# Fitting Two Helices to a Rhodococcus PIN Domain

How do you cover a greasy patch of protein while also satisfying the polar groups around it? That was the problem posed by this site on a PIN domain-containing protein from Rhodococcus. It offered aromatic and aliphatic side chains, bordered by an amide, charged groups and exposed backbone. Nothing here was measured at the bench: the structures and the effects on binding were all computed.

Here was the target: MPIRAVLDAPALTPPRVRDVLLALAEDALYRPYWSDGIVAEVERRLPAHMSRPARDFLFAELDTAFPEARVTWPATVLREVPYVSDPRDAHLTAVALFAQADVVVTTDVALARSLERSGVEPQTPDAFVAYVLDADPRRSVRVLHRMARRRWLRPGEELADAALRARLAAWARAALGDNSADLLAADPP

And here was the starting design, a two-helix minibinder of 66 residues: SKERERLREEFDKLADKLKKKIEELREAEGKGDEEEIEKLKKEIDEIFKELIEVYKEILRVGREEA

A model of the two together, with the target as the first chain:
């Protein structure tokens, strides 16, 4: 059964980090979850010059590709039945609870500490991508190579697999971290 | 695992029960039935506590199976 992961807004906002996370999810290497609140935060972080139709299209594509990812809960629960969470962290705790998530993928240190106190495992994007890569290296690398060839290469640009591997590893070292980069640099077993 | 899957199914049943009780609460609020409102709030609180405990068990079992 694939791991269930809440993707927090800092993980979904950078376009290439998002591309990596969603490519892995599209191939069912894990199950992604988010909420209206996470989507709203991503929208607030989008470049100011991005048109409203372009913003709407992005989020419509997410819902189309991942129709089960948007977690909801009964609206009355948060108003009528209080639960322990600090209000600042209550939203992400509720998302994890109702997604039955195994992890929350985030870069927010304060949120990570709150999640640990609640028993939910926080992971950085580097740690999480590395976990997925390590669990199924051949499939994960194939998925990311296909995504990168389609989305990251210039028009007409072609790279041999070794060159693409090096480019992905270099990008990962800068944008994710050493755990993902080391795995992307290695030949899959 | 079978245990994690059983726990996830238990969570789903409790979540459905919670949803139904919240619908009943809305109906009682519409009628102004204060005694029923208080009864349902207590039941909702208990179901929610059970949801949290089942979720914690899902997480615990997942860590042990890793």
């Amino acid at each position: 059964m694939p791991i269930r992961a809440v993707l927090d807004a800092p993980a979904l906002t950078p376009p290439r980090v998002r591309d990596v996370l969603l490519a892995l999810a599209e191939d069912a290497l894990y199950r992604p979850y988010w909420s209206d609140g996470i989507v709203a935060e991503v929208e607030r972080r989008l470049p100011a010059h991005m048109s409203r139709p372009a913003r709407d299209f992005l989020f419509a594509e997410l819902d189309t590709a991942f129709p089960e990812a948007r977690v909801t809960w009964p609206a009355t629960v948060l108003r009528e039945v209080p639960y322990v969470s600090d209000p600042r962290d209550a939203h992400l705790t509720a998302v994890a609870l109702f997604a039955q998530a195994d992890v929350v993928v985030t870069t927010d240190v304060a949120l990570a500490r709150s999640l640990e106190r609640s028993g939910v495992e926080p992971q950085t994007p580097d740690a999480f991508v590395a976990y997925v890569l390590d669990a199924d290296p051949r499939r994960s690398v194939r998925v990311l190579h296909r995504m990168a060839r389609r989305r990251w290469l210039r028009p007409g640009e072609e790279l041999a697999d070794a060159a693409l591997r090096a480019r992905l590893a270099a990008w990962a070292r800068a944008a994710l971290g050493d755990n993902s980069a080391d795995l992307l640099a290695a030949d899959p077993p | 695992s079978k245990e994690r899957e059983r726990l996830r199914e238990e969570f789903d049943k409790l979540a459905d029960k919670l949803k139904k009780k919240i619908e009943e609460l809305r109906e009682a609020e519409g009628k102004g039935d204060e005694e029923e409102i208080e009864k349902l709030k207590k039941e909702i609180d208990e179901i929610f506590k059970e949801l949290i405990e089942v979720y914690k068990e899902i997480l615990r079992v997942g860590r042990e199976e890793a």

At each step, a script made one or two substitutions in the current lead, the best design so far, and the variant was compared with it. Substituted residues always belong to the binder.

## The first helix and the polar rim

We began in the first helix, with arginine 8 to tyrosine and aspartate 12 to proline. Arg8 had formed a salt bridge with the target's Asp102, hydrogen-bonded to the backbone of its Gln100, and rested against its Arg4 despite their like charges. Asp12 had also hydrogen-bonded to Gln100. The pair was predicted to be deleterious, and the model could not place the variant reliably. Tyrosine lacks the positive charge and proline disrupts helices, so either could have been responsible.

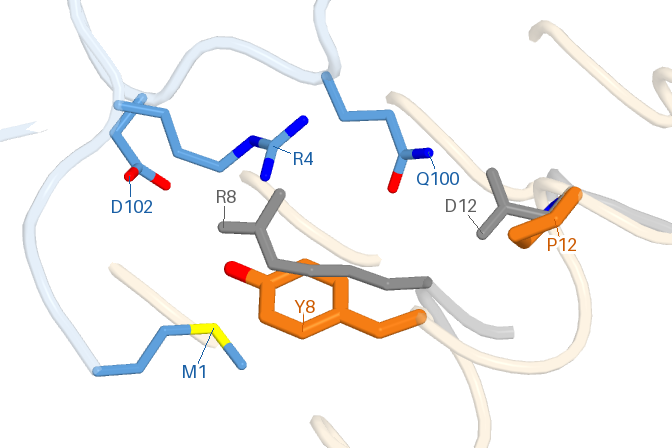
Arginine 8 to tyrosine and aspartate 12 to proline, laid onto the earlier pose near the target's Arg4, Gln100 and Asp102, with old side chains gray, new ones orange and target residues blue. Throughout, dashed lines are the polar contacts of just the one model drawn; the discussion ignores those that don't recur across predictions.

Next came arginine 4 to histidine, at the binder's other salt bridge to Asp102. This variant scored below the current lead, and its position on the target was uncertain. Histidine is shorter and mostly uncharged, so it probably could not maintain the pairing.

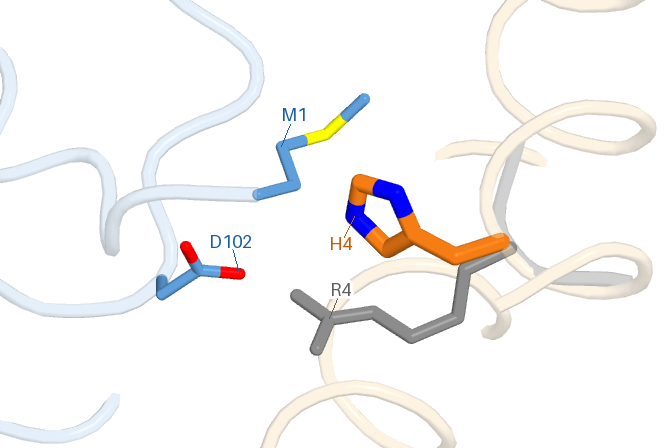
Arginine 4 to histidine, laid onto the earlier pose beside the target's Met1 and Asp102.

Further along that helix, the third step took lysine 19 to tryptophan. The lysine had made no lasting contact with the target. The modelled interaction got much stronger, and this became the current lead. Trp19 lay against the target's Trp73 and Pro74, while the binder's Leu18 picked up the target's Phe98. A broad, flat indole suits aromatic and proline rings, and it probably covered surface that the flexible lysine had left exposed.

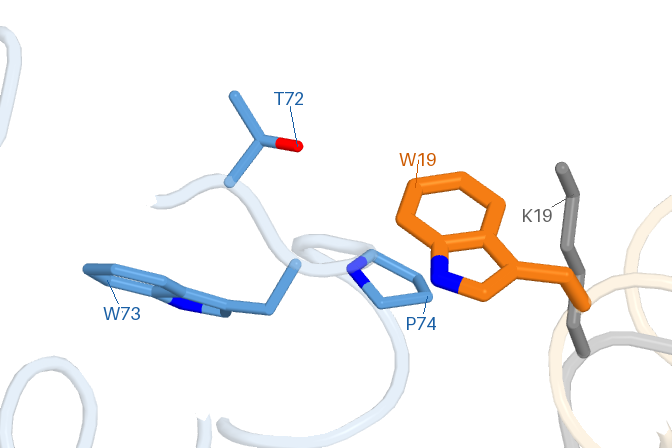
Lysine 19 to tryptophan, with the target's Thr72, Trp73 and Pro74.

## The nonpolar patch and its edges

Step four combined leucine 18 to proline with isoleucine 44 to leucine. Leu18 had sat on the target's Val77 and Phe98, whereas Ile44, in the second helix, only grazed Val77. The variant was far less likely to bind, by the model, and had no dependable pose. A proline in mid-helix was the natural suspect, although the two substitutions were never separated.

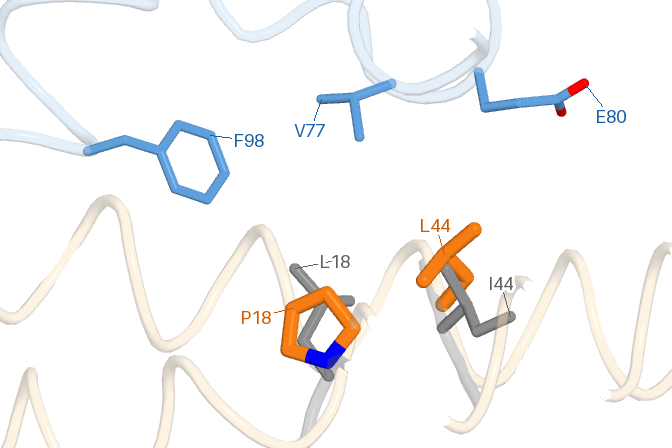
Leucine 18 to proline and isoleucine 44 to leucine, near the target's Val77, Glu80 and Phe98.

Then came isoleucine 58 to valine, trimming a second-helix residue that just brushed the target's Gln100. The variant was predicted to bind more weakly. Valine made no steady contact with the target, but so faint a touch hardly explained the loss. Valine's poorer fit to helices may have contributed.

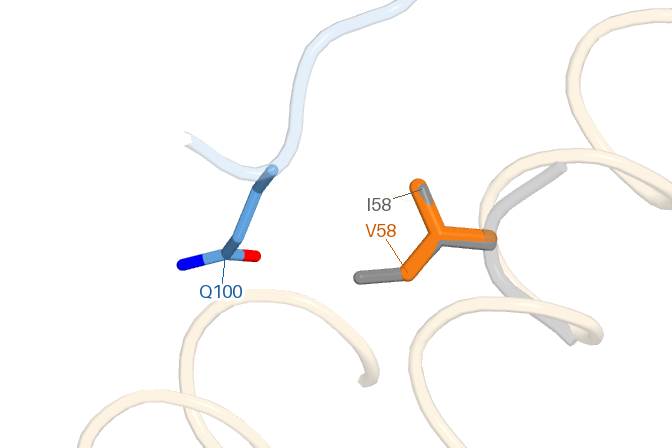
Isoleucine 58 to valine, beside the target's Gln100.

The sixth step paired arginine 8 to asparagine with phenylalanine 48 to methionine. Arg8 had engaged the target's Arg4, Gln100 and Asp102, and Phe48 had spread across its Val77, Val81, Leu97 and Phe98. The result scored far below the current lead, with no convincing placement. Asparagine has neither the reach nor the charge of arginine, but with the aromatic ring also gone, the cause stayed open.

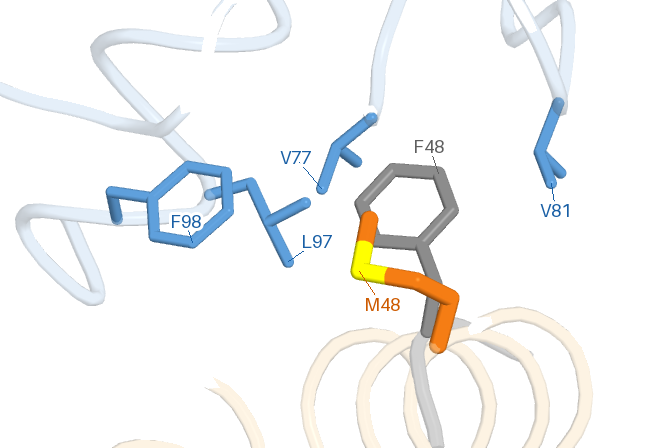
Phenylalanine 48 to methionine, laid onto the earlier pose against the target's Val77, Val81, Leu97 and Phe98.

What about leucine 59 to phenylalanine? The leucine, late in the second helix, had leaned on the target's Val120. This substitution was predicted to be strongly deleterious, and the model settled on no clear arrangement. Both side chains are nonpolar, so shape was the likelier issue: a rigid ring may not have fitted there.

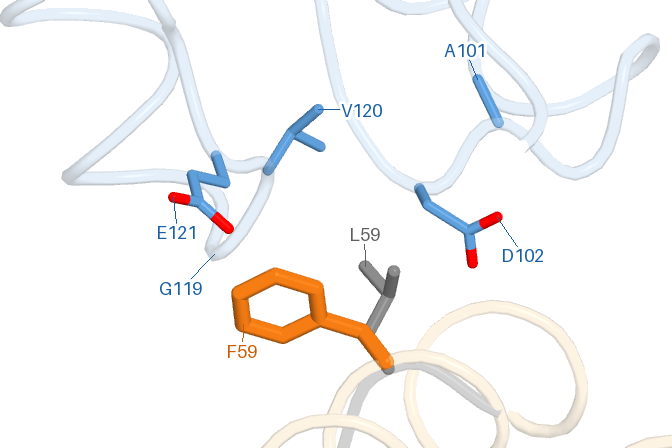
Leucine 59 to phenylalanine, laid onto the earlier pose near the target's Asp102, Gly119 and Val120.

## Around the target's Trp73 and Pro74

Step eight was tryptophan 19 to arginine, replacing the ring that lay on Trp73 and Pro74. The modelled interaction got much weaker, and the pose became unreliable. Like the original lysine, arginine is long, flexible and charged, and presumably covered those rings poorly.

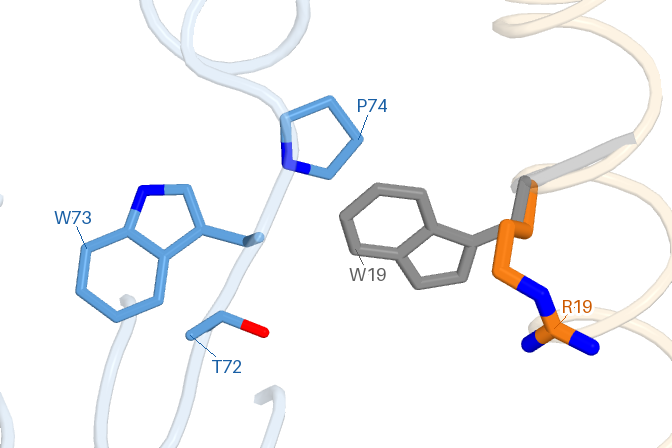
Tryptophan 19 to arginine, laid onto the earlier pose by the target's Thr72, Trp73 and Pro74.

We then had arginine 4 to leucine with tryptophan 19 to phenylalanine, altering both a salt bridge to Asp102 and the contact with Trp73 and Pro74. This variant was predicted to bind far more weakly. Leu4 found no steady partner, while Phe19 still met both rings and also reached the target's Phe98. The binder shifted, and its Leu18, Ile22 and Tyr55 lost touch with the target's Val77, Pro74 and Ala96, respectively. The missing charge, the smaller ring or both could have mattered.

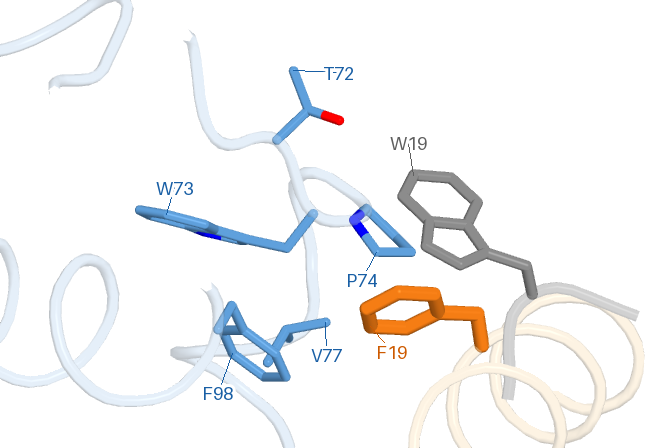
Tryptophan 19 to phenylalanine, with the target's Trp73, Pro74, Val77 and Phe98.

## The face of the second helix

Step ten brought phenylalanine 48 to leucine and leucine 51 to methionine. Phe48 had covered the target's Val77, Val81, Leu97 and Phe98, and Leu51 had touched Phe98. The pair scored above the current lead and replaced it. Leu48 kept only Val77, and Met51 stayed on Phe98. Elsewhere, the binder's Ile52 gained the target's Leu97, and its Leu18 let go of Val77. So a residue could touch less while the design did better. Perhaps the helix settled more comfortably, though neither substitution could be credited alone.

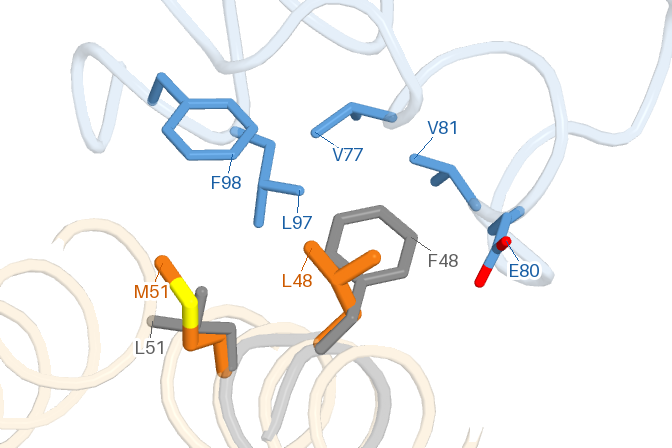
Phenylalanine 48 to leucine and leucine 51 to methionine, facing the target's Val77, Val81, Leu97 and Phe98.

Next was lysine 56 to histidine, where the lysine had rested against the target's Tyr83. By the model, the variant was more likely to bind, and it was carried forward. His56 hydrogen-bonded to Tyr83, and the binder's Leu48 now reached the target's Val81. A compact ring that can donate or accept a hydrogen bond plausibly suited the tyrosine better than a mobile chain did.

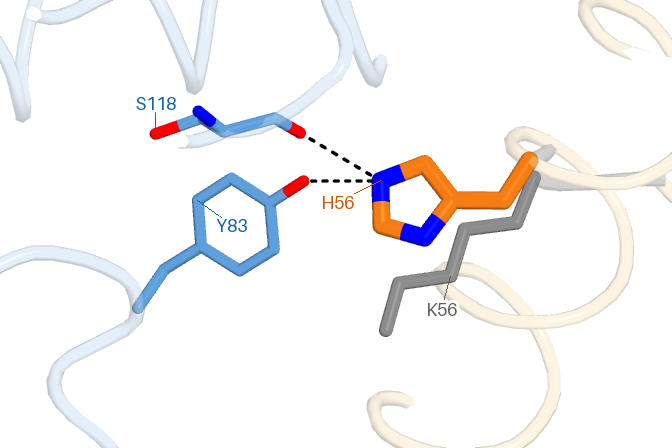
Lysine 56 to histidine, with the target's Tyr83 and Ser118.

With leucine 48 to glutamate, a charge replaced the side chain lying on Val77 and Val81. Predicted binding was weaker. Glu48 retained only Val77, and the binder's Ile52 lost Tyr83, although its Leu18 regained Val77. Nonpolar surroundings probably offered the carboxylate little in return for the water it displaced.

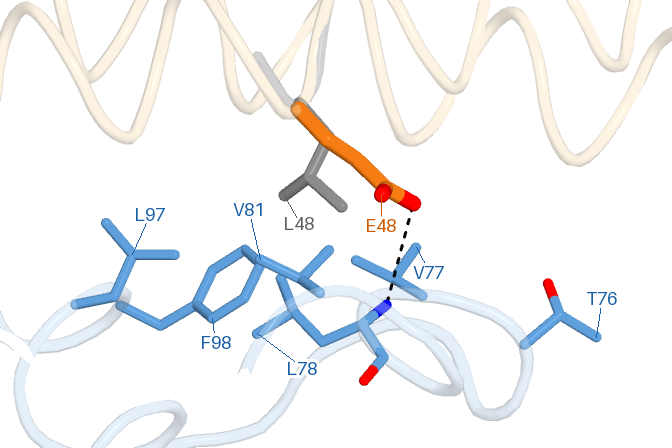
Leucine 48 to glutamate, among the target's Val77, Val81, Leu97 and Phe98.

## Near the target's Phe98 and Gln100

Back in the first helix, we had alanine 15 to lysine, at a position with no regular target contact. The substitution was predicted to be neutral and was not kept. The lysine did lie against the target's Phe98, but an added contact evidently need not bring a gain.

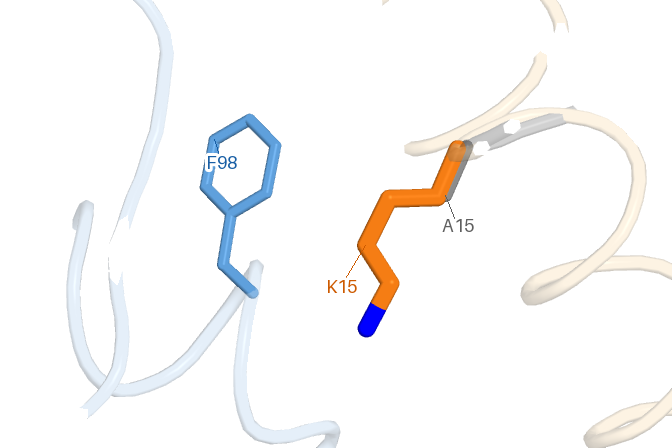
Alanine 15 to lysine, beside the target's Phe98.

Step fourteen joined phenylalanine 11 to histidine with aspartate 12 to serine. Phe11 had nestled against the target's Leu97, Phe98 and Gln100, and Asp12 had hydrogen-bonded to Gln100. The variant scored about level with the current lead, which stayed in place. His11 still touched Gln100 and hydrogen-bonded to it and to the backbone of Leu97. Ser12 preserved the bond to Gln100, and the backbone of the binder's Arg8 added another. These polar contacts may have offset the lost nonpolar ones.

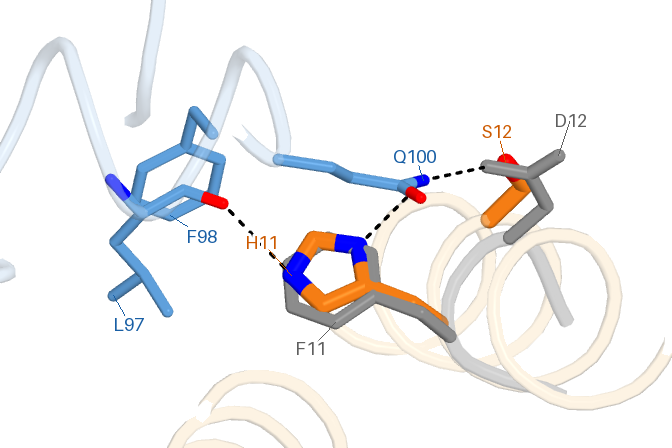
Phenylalanine 11 to histidine and aspartate 12 to serine, with the target's Leu97, Phe98 and Gln100.

Then came tyrosine 55 to glutamate, in the second helix. The tyrosine had lain across the target's Ala96, Leu97 and Gln100 while hydrogen-bonding to the backbone of its Ala101. The modelled interaction became far weaker, and the binder adopted a different pose. Glu55 now touched the target's Pro87 and like-charged Asp89, and hydrogen-bonded to the backbone from Arg88 to Ala90. That relocation suggested the tyrosine had helped hold the original arrangement.

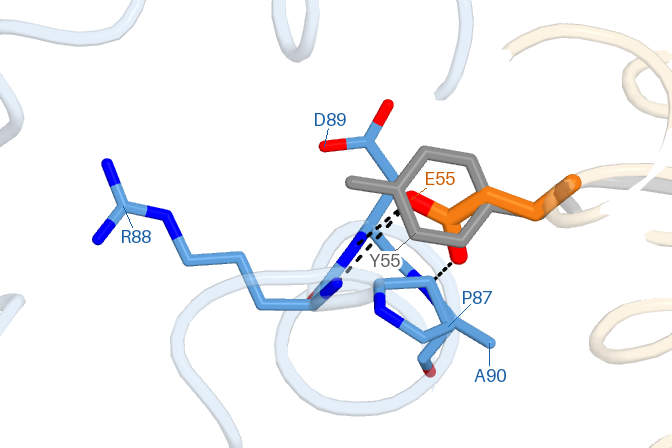
Tyrosine 55 to glutamate, with the old binder laid onto the new pose by the target's Pro87, Arg88, Asp89 and Ala90.

## The binder's periphery and contact face

Alanine 66 to serine changed the binder's C-terminal residue, which had no steady contact with the target. Predicted binding was essentially unchanged, and the current lead stood. Serine found no partner either. The binder's Leu48 slipped off Val81, with no obvious connection to so distant a substitution.

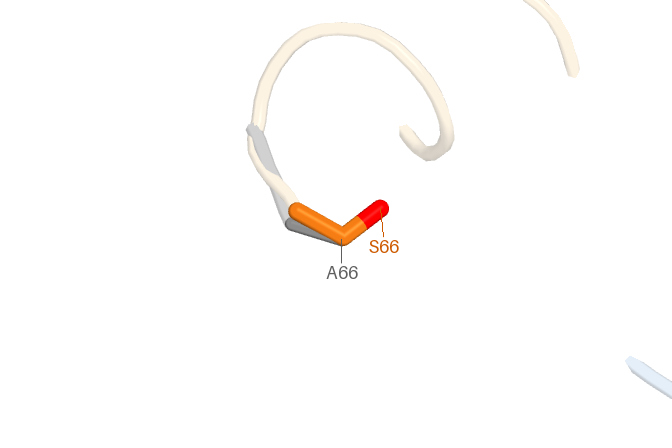
Alanine 66 to serine, with no target residue near enough to be drawn.

Glutamate 10 to lysine reversed a charge at a first-helix position that had not engaged the target. The variant was about as likely to bind, by the model, and was not adopted. The lysine also stayed clear of the target, which probably explained the indifference.

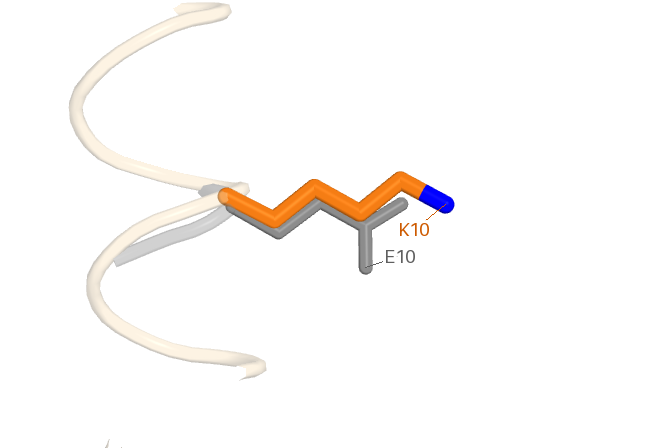
Glutamate 10 to lysine, with no target residue within drawing range.

Step eighteen was tyrosine 55 to threonine, replacing the ring on the target's Ala96, Leu97 and Gln100 and the hydrogen bond to its Ala101 backbone. It scored far below the current lead, and no trustworthy pose emerged. Threonine has a hydroxyl too, but like glutamate, it probably could not supply both the flat surface and the reach.

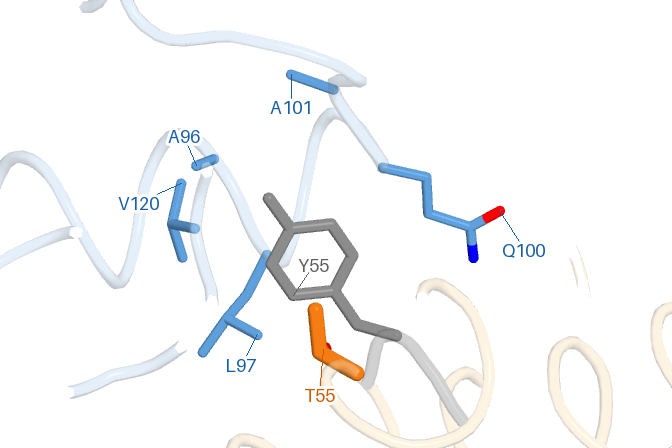
Tyrosine 55 to threonine, near the target's Ala96, Leu97, Gln100, Ala101 and Val120.

## What this surface asked for

The best design overall came from step eleven. It carried lysine 19 to tryptophan, phenylalanine 48 to leucine, leucine 51 to methionine and lysine 56 to histidine. It was predicted to bind far more tightly than the starting design, with a confidently modelled interface.

Its sequence was: SKERERLREEFDKLADKLWKKIEELREAEGKGDEEEIEKLKKEIDEILKEMIEVYHEILRVGREEA

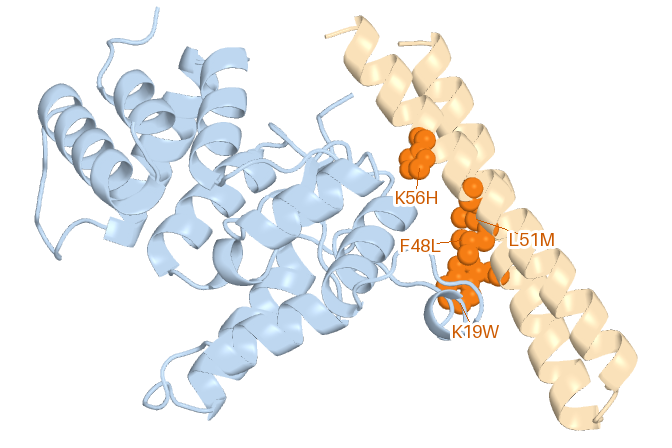
The whole final complex, with the target pale blue, the binder pale orange and side chains that differ from the start as orange spheres.

So what did the predictions favor? On the binder, they favored a large aromatic, tryptophan, at position 19 over the target's Trp73 and Pro74, and a tyrosine at 55 to cover Ala96 and Leu97 while reaching the Ala101 backbone. Between these, the binder's Leu18, Leu48, Met51 and Ile52 formed a nonpolar face against the target's Val77, Val81, Leu97 and Phe98. At the edges, the model preferred histidine at 56 for the target's Tyr83 and arginine at 4 for its Asp102. Arginine at 8 looked worth keeping too, though it was never changed alone.

Positions 10, 15 and 66 tolerated the substitutions tried, as did 11 and 12 with a pair that still hydrogen-bonded to the target's Gln100. The predictions argued against lysine or arginine at 19, a carboxylate at 48, glutamate or threonine at 55, valine at 58 and phenylalanine at 59, and, less directly, against proline within the first helix.